User: My target is a Tsukamurella thiol-disulfide isomerase, possibly just one domain, and my binder is an antibody Fv.

Target: MAVITLLTREGCGMCARAHDELTALRAEVPFDYEQVDVDAPGNTELRGEYGDMLPVVLLDGSTHSYWEVDVRRLRADLAT

Starting Fv: VH: QVQLQQPGTDLVKPGASVKLSCKASGYTFTKYLMHWVKQRPGQGLEWIGNIFPKFGFVNQNEKFKNKATLTVDKSSSTAYMHLSSLTSEDSAVYYCAINYNKTTYWGQGTTLTVSS VL: DIVMTQSQKFMSTSVGDRVSVTCKASQNIDYSLAWYQQKPGQSPKALIYSTSNRASGVPDRFTGSGSGTDFTLTISDVQSEDLTEYFCEQKYSPLSTFGGGTKLEIK

The two are predicted to dock like this:
Amino acid sequence: MAVITLLTREGCGMCARAHDELTALRAEVPFDYEQVDVDAPGNTELRGEYGDMLPVVLLDGSTHSYWEVDVRRLRADLAT
Amino acid sequence: QVQLQQPGTDLVKPGASVKLSCKASGYTFTKYLMHWVKQRPGQGLEWIGNIFPKFGFVNQNEKFKNKATLTVDKSSSTAYMHLSSLTSEDSAVYYCAINYNKTTYWGQGTTLTVSS
Amino acid sequence: DIVMTQSQKFMSTSVGDRVSVTCKASQNIDYSLAWYQQKPGQSPKALIYSTSNRASGVPDRFTGSGSGTDFTLTISDVQSEDLTEYFCEQKYSPLSTFGGGTKLEIK
């Protein structure tokens, strides 16, 4: 089963929207889902790499989109 | 056949440190976050944090930020939790867990006893 | 922090009864709620994920319902092995939290 990881930040409106979109998609298409807070202690390299691009969607550990969920493309990729 | 293998017990003295292990098998270790949960005798479940093995990214309950340090060894598919400056409040069962295939798999738990 | 409250720490019931365990979130968590069963001396066992979906091997007598802030685990036709402890967990936030637990006891 595919796994989606959302890189997120507290207080980020676009991140909250991405979470809502992924949760809604999960009701239709099976995938595992986790979130990572880029500002959590120990995430200095994560914050440096992705902190200006949030939200970041990872599909099976690889970057799928920045700033948004590409729902149509993600749905297509999950269908294969 | 997801399996999370944890040692059953560990006995340590106050003020010492301990490194708890969780050896994973039956899935791709690097793709899933490893969660750690504390349960003191007769108490509820308390989430400590998790780690993303591919990158070493963490999420952690602030209560444990100066107590617990989460690491992984990708080559052995093993997650570790280091607990420092142990007190009797740290005596508990510690579980590792993963969210996999729309459910949660749990290790057997390690019973840590901090006693003088 | 999302606080999960199970207001009833203990509930008395009888074999064959219907009982409902409640869990309240301090903020909207949509459907991101799981239920676990834990017997003494054992690891927690997944019962329900995403509010209402039974984990594999979980009997039909366990049903989950709710949304937003108010969630319920209902056990119909309670069996003797069901007289144990139940926890809810929110998975809405990267910082997960559990409810305090509800222990079902024989009346």

Where is the site?

Advisor: It centers on the target strand from Asp32 to Asp37, with nearby hydrophobic residues including Val3, Leu46 and Leu58. Numbering is sequential along each chain, not an antibody scheme. Every structure and outcome here is predicted, not measured.

User: The first round changes light serine 93 to tyrosine. The serine grazes target Gln35. Which way does predicted affinity move?

Advisor: Sharply downward. The complex can no longer be modelled with confidence, perhaps because the ring lacks room.

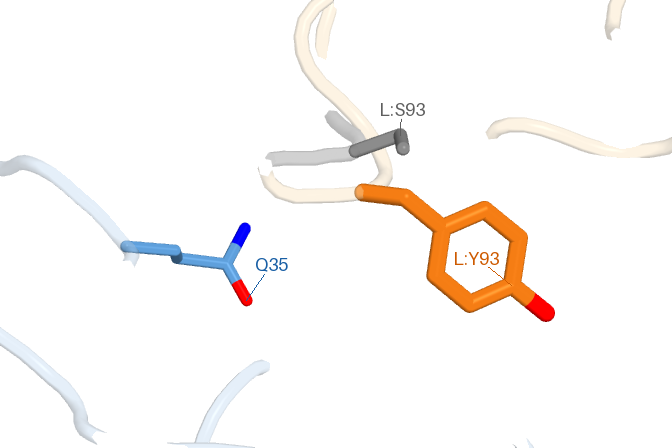
Light serine 93 to tyrosine near target Gln35, with the old side chain gray, the new one orange and target residues blue. Each close-up shows one of several predicted models, with close polar atoms joined by dashes; the text counts only contacts that most of the models share.

User: Next come heavy lysine 31 to proline and heavy phenylalanine 52 to leucine. The lysine touches target Val3 and forms a salt bridge with Asp60; the phenylalanine meets target Thr5 and Leu58. Tell me if this compromises binding.

Advisor: It doesn't; predicted binding strengthens greatly, making this the baseline. Pro31 keeps both neighbors without the salt bridge, while Leu52 only brushes its own. A stiffer loop or reduced crowding could help, but this round cannot separate the mutations.

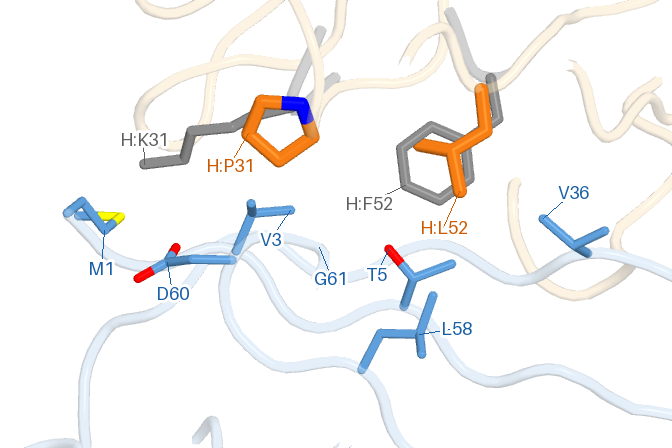
Heavy lysine 31 to proline and phenylalanine 52 to leucine, with target Val3, Thr5, Leu58 and Asp60.

User: Heavy Asn99 hydrogen-bonds to target Glu34. Briefly: asparagine 99 to arginine and binding?

Advisor: Impairs it badly, as predicted here. Arginine forms a salt bridge with Glu34, but its length probably fits poorly where a compact hydrogen-bond donor serves.

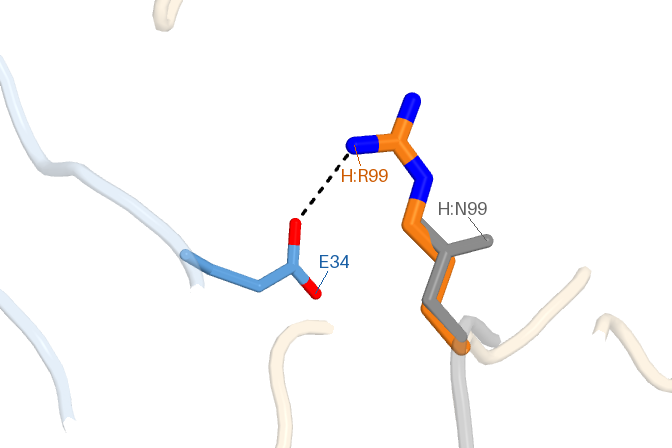
Heavy asparagine 99 to arginine, with target Glu34.

User: Heavy Asn101 hydrogen-bonds to target Asp32 through its own backbone. Would ordering asparagine 101 to tyrosine give me a better binder?

Advisor: No, a worse one is expected. The bond survives and tyrosine reaches target Met1, so the contacts don't explain the decline.

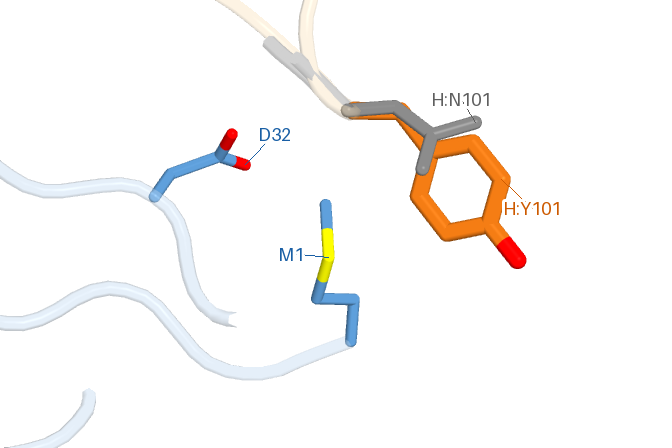
Heavy asparagine 101 to tyrosine, with target Met1 and Asp32.

User: Heavy Phe57 now lies against target Leu7, Leu46 and Tyr50. Where does affinity go with phenylalanine 57 to alanine?

Advisor: Upward in the prediction, and this becomes the baseline. Alanine only skims target Val36, Asn43 and Leu46, but heavy Phe55 gains Leu46 and Tyr50, and heavy Leu52 gains Val36. Removing one ring apparently lets its neighbors settle onto the hydrophobic patch.

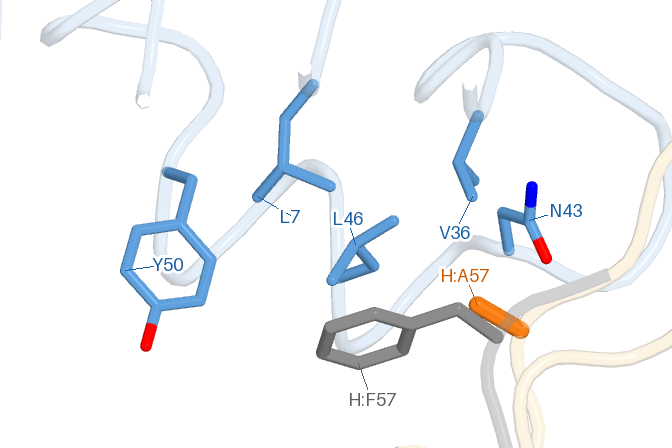
Heavy phenylalanine 57 to alanine, with target Leu7, Val36, Asn43, Leu46 and Tyr50.

User: With heavy Leu52 against target Val36, does reverting leucine 52 to phenylalanine compromise binding?

Advisor: Yes, predicted binding suffers severely. The ring adds target Thr5 and Leu58, yet heavy Asn99 sits less snugly against target Glu34, suggesting the bulk shifts the interface. This isolates leucine's advantage in the present baseline.

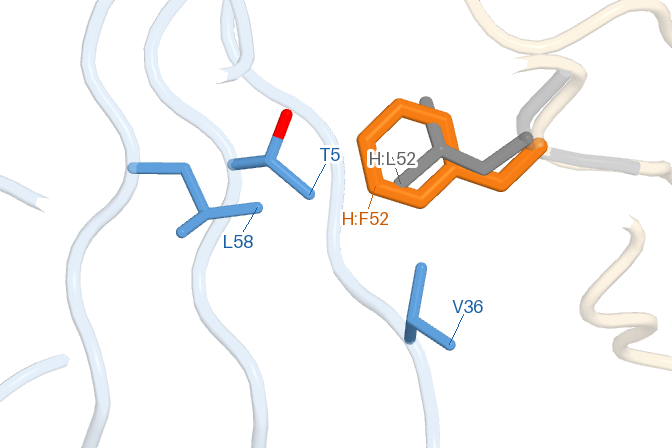
Heavy leucine 52 to phenylalanine, with target Thr5, Val36 and Leu58.

User: Heavy Leu33 rests against target Glu34 and Val36, and light Ser93 grazes target Gln35. Briefly: heavy leucine 33 to proline plus light serine 93 to lysine?

Advisor: The pair greatly impairs predicted binding, leaving no reliable arrangement of the complex. Proline might distort the backbone, or lysine might crowd position 93 as tyrosine may have; neither is tested alone.

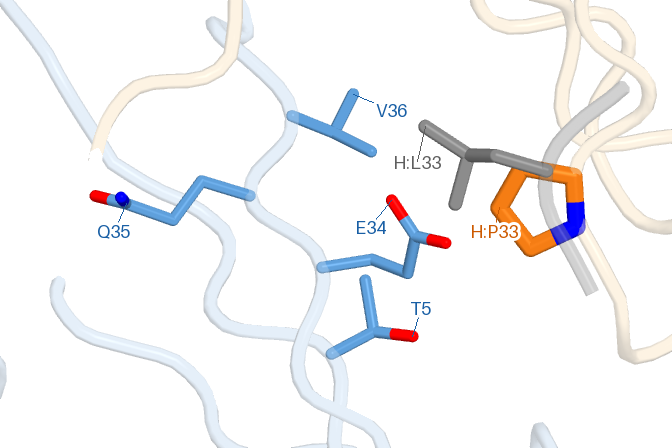
Heavy leucine 33 to proline, with target Glu34 and Val36.

User: Heavy Asn59 hydrogen-bonds to the target backbone at Gln35 and Asp37. Would asparagine 59 to histidine give me a better binder?

Advisor: No, a far worse predicted binder. Histidine touches Val36 and keeps the Asp37 bond but loses Gln35, and heavy Asn99 loses its bond to target Glu34. Asparagine's amide, both donor and acceptor, seems better matched to this backbone.

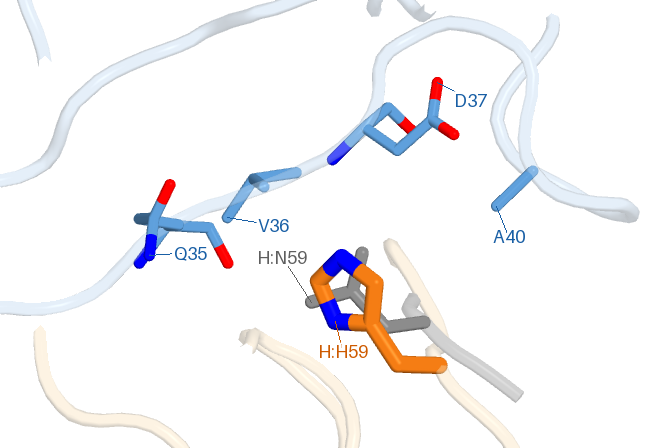
Heavy asparagine 59 to histidine, with target Gln35, Val36 and Asp37.

User: Heavy Tyr32 touches target Val3 and hydrogen-bonds to the target's Met1 backbone; light Ser50 skims target Arg26. Which way does affinity move with heavy tyrosine 32 to leucine and light serine 50 to glycine?

Advisor: Downward, by prediction. Leucine keeps Val3 but loses the Met1 bond, glycine makes no lasting contact, and heavy Pro31 leaves Val3. Either mutation could be responsible.

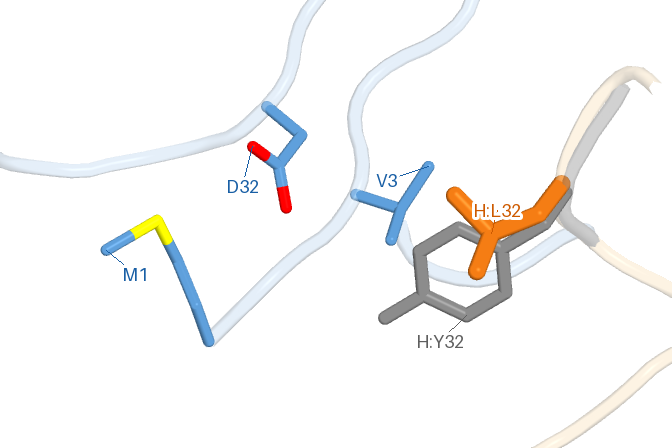
Heavy tyrosine 32 to leucine, with target Met1 and Val3.

User: Heavy Val58 bonds to target Asn43 through its own backbone. Tell me if valine 58 to glycine compromises binding.

Advisor: It doesn't; predicted binding strengthens, giving a new baseline. The bond persists, while heavy Leu52 loses Val36 on the target. Glycine may relax the loop, though the contacts show no clear cause.

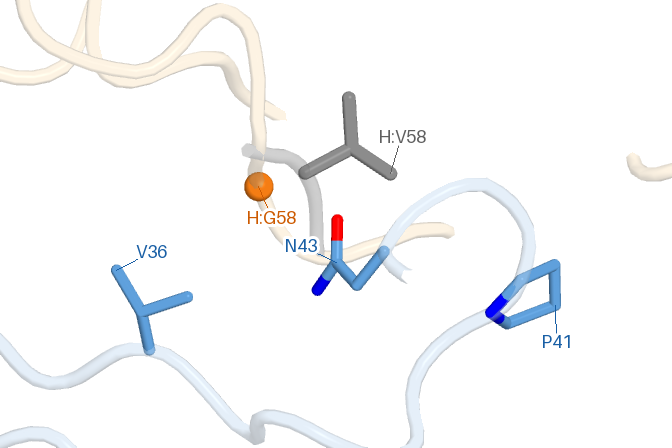
Heavy valine 58 to glycine, with target Val36, Pro41 and Asn43.

User: Heavy Leu33 still meets target Glu34 and Val36. Briefly: leucine 33 to methionine and binding?

Advisor: Essentially no predicted effect, so the baseline stands. Methionine keeps both contacts, suggesting either aliphatic side chain fills this space.

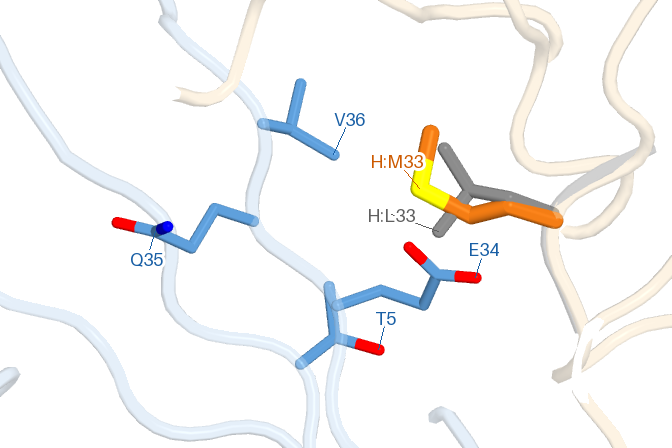
Heavy leucine 33 to methionine, with target Glu34 and Val36.

User: Heavy Lys102 touches target Met1 and Pro30, and its backbone bonds to target Asp32. Would ordering lysine 102 to aspartate give me a better binder?

Advisor: No, a roughly equivalent one is expected. Aspartate keeps Met1 and the backbone bond but loses Pro30. Its new salt bridge with target Arg26 may be offset by repulsion from Asp32.

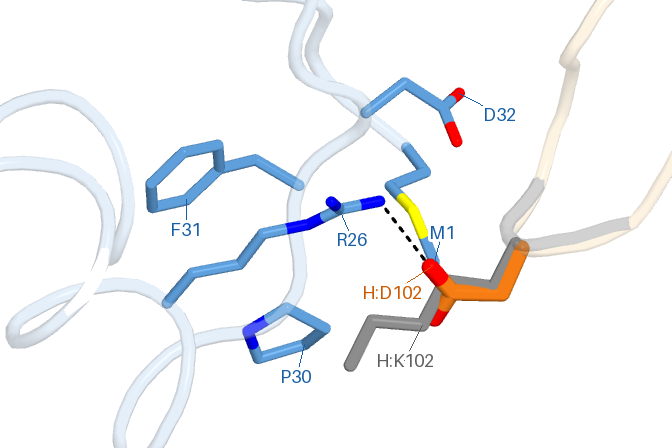
Heavy lysine 102 to aspartate, with target Met1, Arg26, Pro30 and Asp32.

User: Heavy Ala57 touches target Leu46. Where does affinity go with alanine 57 to glutamine?

Advisor: Nowhere much; the prediction stays put. Glutamine reaches target Asn43 and hydrogen-bonds to Glu45 and the Leu46 backbone. Those bonds may only repay the cost of shedding water.

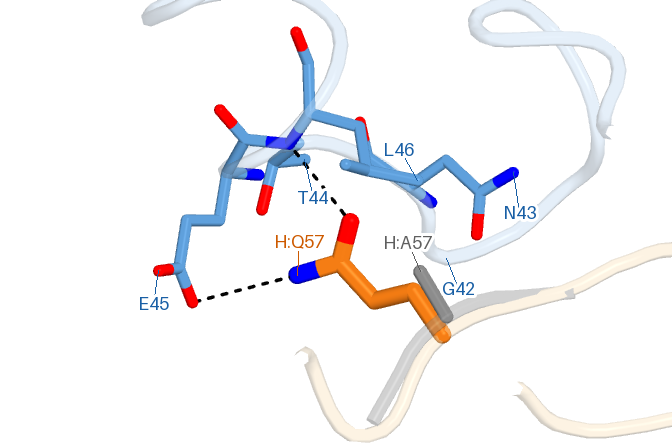
Heavy alanine 57 to glutamine, with target Asn43, Glu45 and Leu46.

User: Heavy Tyr100 just brushes target Asp32. Does tyrosine 100 to arginine compromise binding?

Advisor: No, predicted binding is intact, about level with the baseline. Arginine also only brushes Asp32, apparently without exploiting its charge.

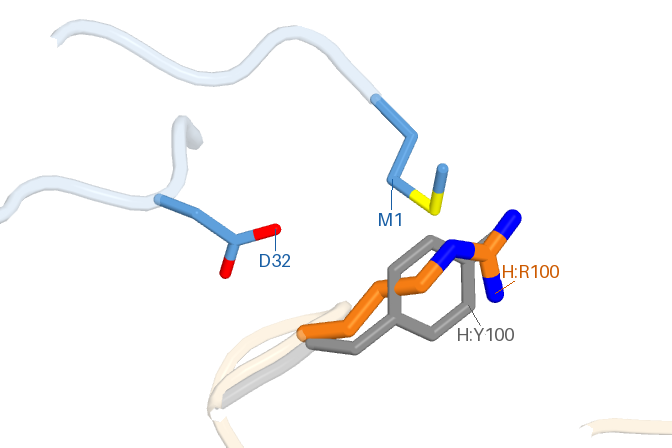
Heavy tyrosine 100 to arginine, with target Met1 and Asp32.

User: Heavy Lys102 remains against target Met1 and Pro30, its backbone bonded to Asp32. Briefly: lysine 102 to glycine?

Advisor: No appreciable predicted effect. Only its backbone bond remains, and heavy Tyr32 loses its bond to target Met1. Since lysine, aspartate and glycine fare alike, this side chain probably matters little.

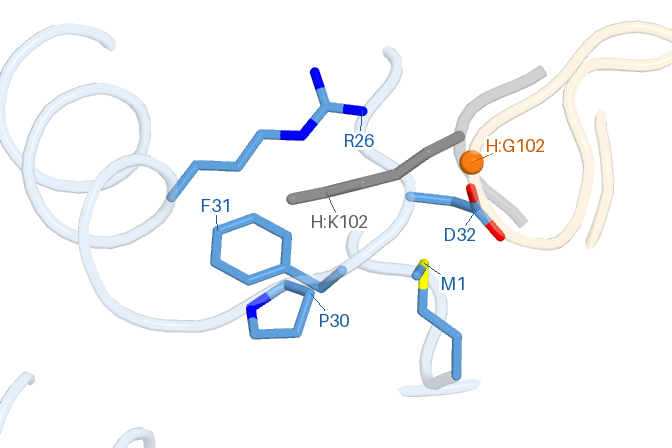
Heavy lysine 102 to glycine, with target Met1, Pro30 and Asp32.

User: Which design comes out best?

Advisor: The baseline carrying heavy Pro31, Leu52, Ala57 and Gly58, with the light chain unchanged. Its interface is confidently modelled, and its predicted binding is far better than the start's.

Final Fv: VH: QVQLQQPGTDLVKPGASVKLSCKASGYTFTPYLMHWVKQRPGQGLEWIGNILPKFGAGNQNEKFKNKATLTVDKSSSTAYMHLSSLTSEDSAVYYCAINYNKTTYWGQGTTLTVSS VL: DIVMTQSQKFMSTSVGDRVSVTCKASQNIDYSLAWYQQKPGQSPKALIYSTSNRASGVPDRFTGSGSGTDFTLTISDVQSEDLTEYFCEQKYSPLSTFGGGTKLEIK

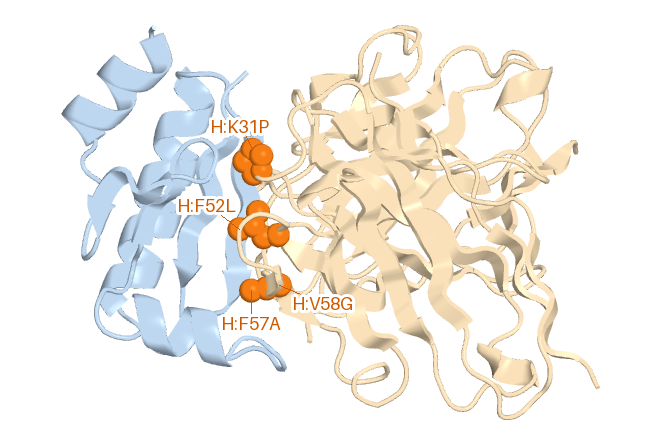
The final complex, with the target pale blue, the binder pale orange and side chains that differ from the start as orange spheres.

User: So what does this target want?

Advisor: The predictions favor compact polar groups along its central strand: heavy Asn59 for the target backbone at Gln35 and Asp37, and heavy Asn99, alongside heavy His35, for target Glu34. Heavy 101 and 102 hold target Asp32 through their backbones.

Nearby, they favor moderate hydrophobic bulk: leucine or methionine at heavy 33, leucine at heavy 52, and heavy Phe55 over target Leu46 and Tyr50, with alanine or glutamine at heavy 57 and glycine at heavy 58. Heavy Pro31 and Tyr32 cover target Val3, though neither is tested alone.

They disfavor phenylalanine at heavy 52 or 57, histidine at heavy 59, arginine at heavy 99, and tyrosine at heavy 101 or light 93. Added contacts, even salt bridges, do not by themselves improve predicted binding here.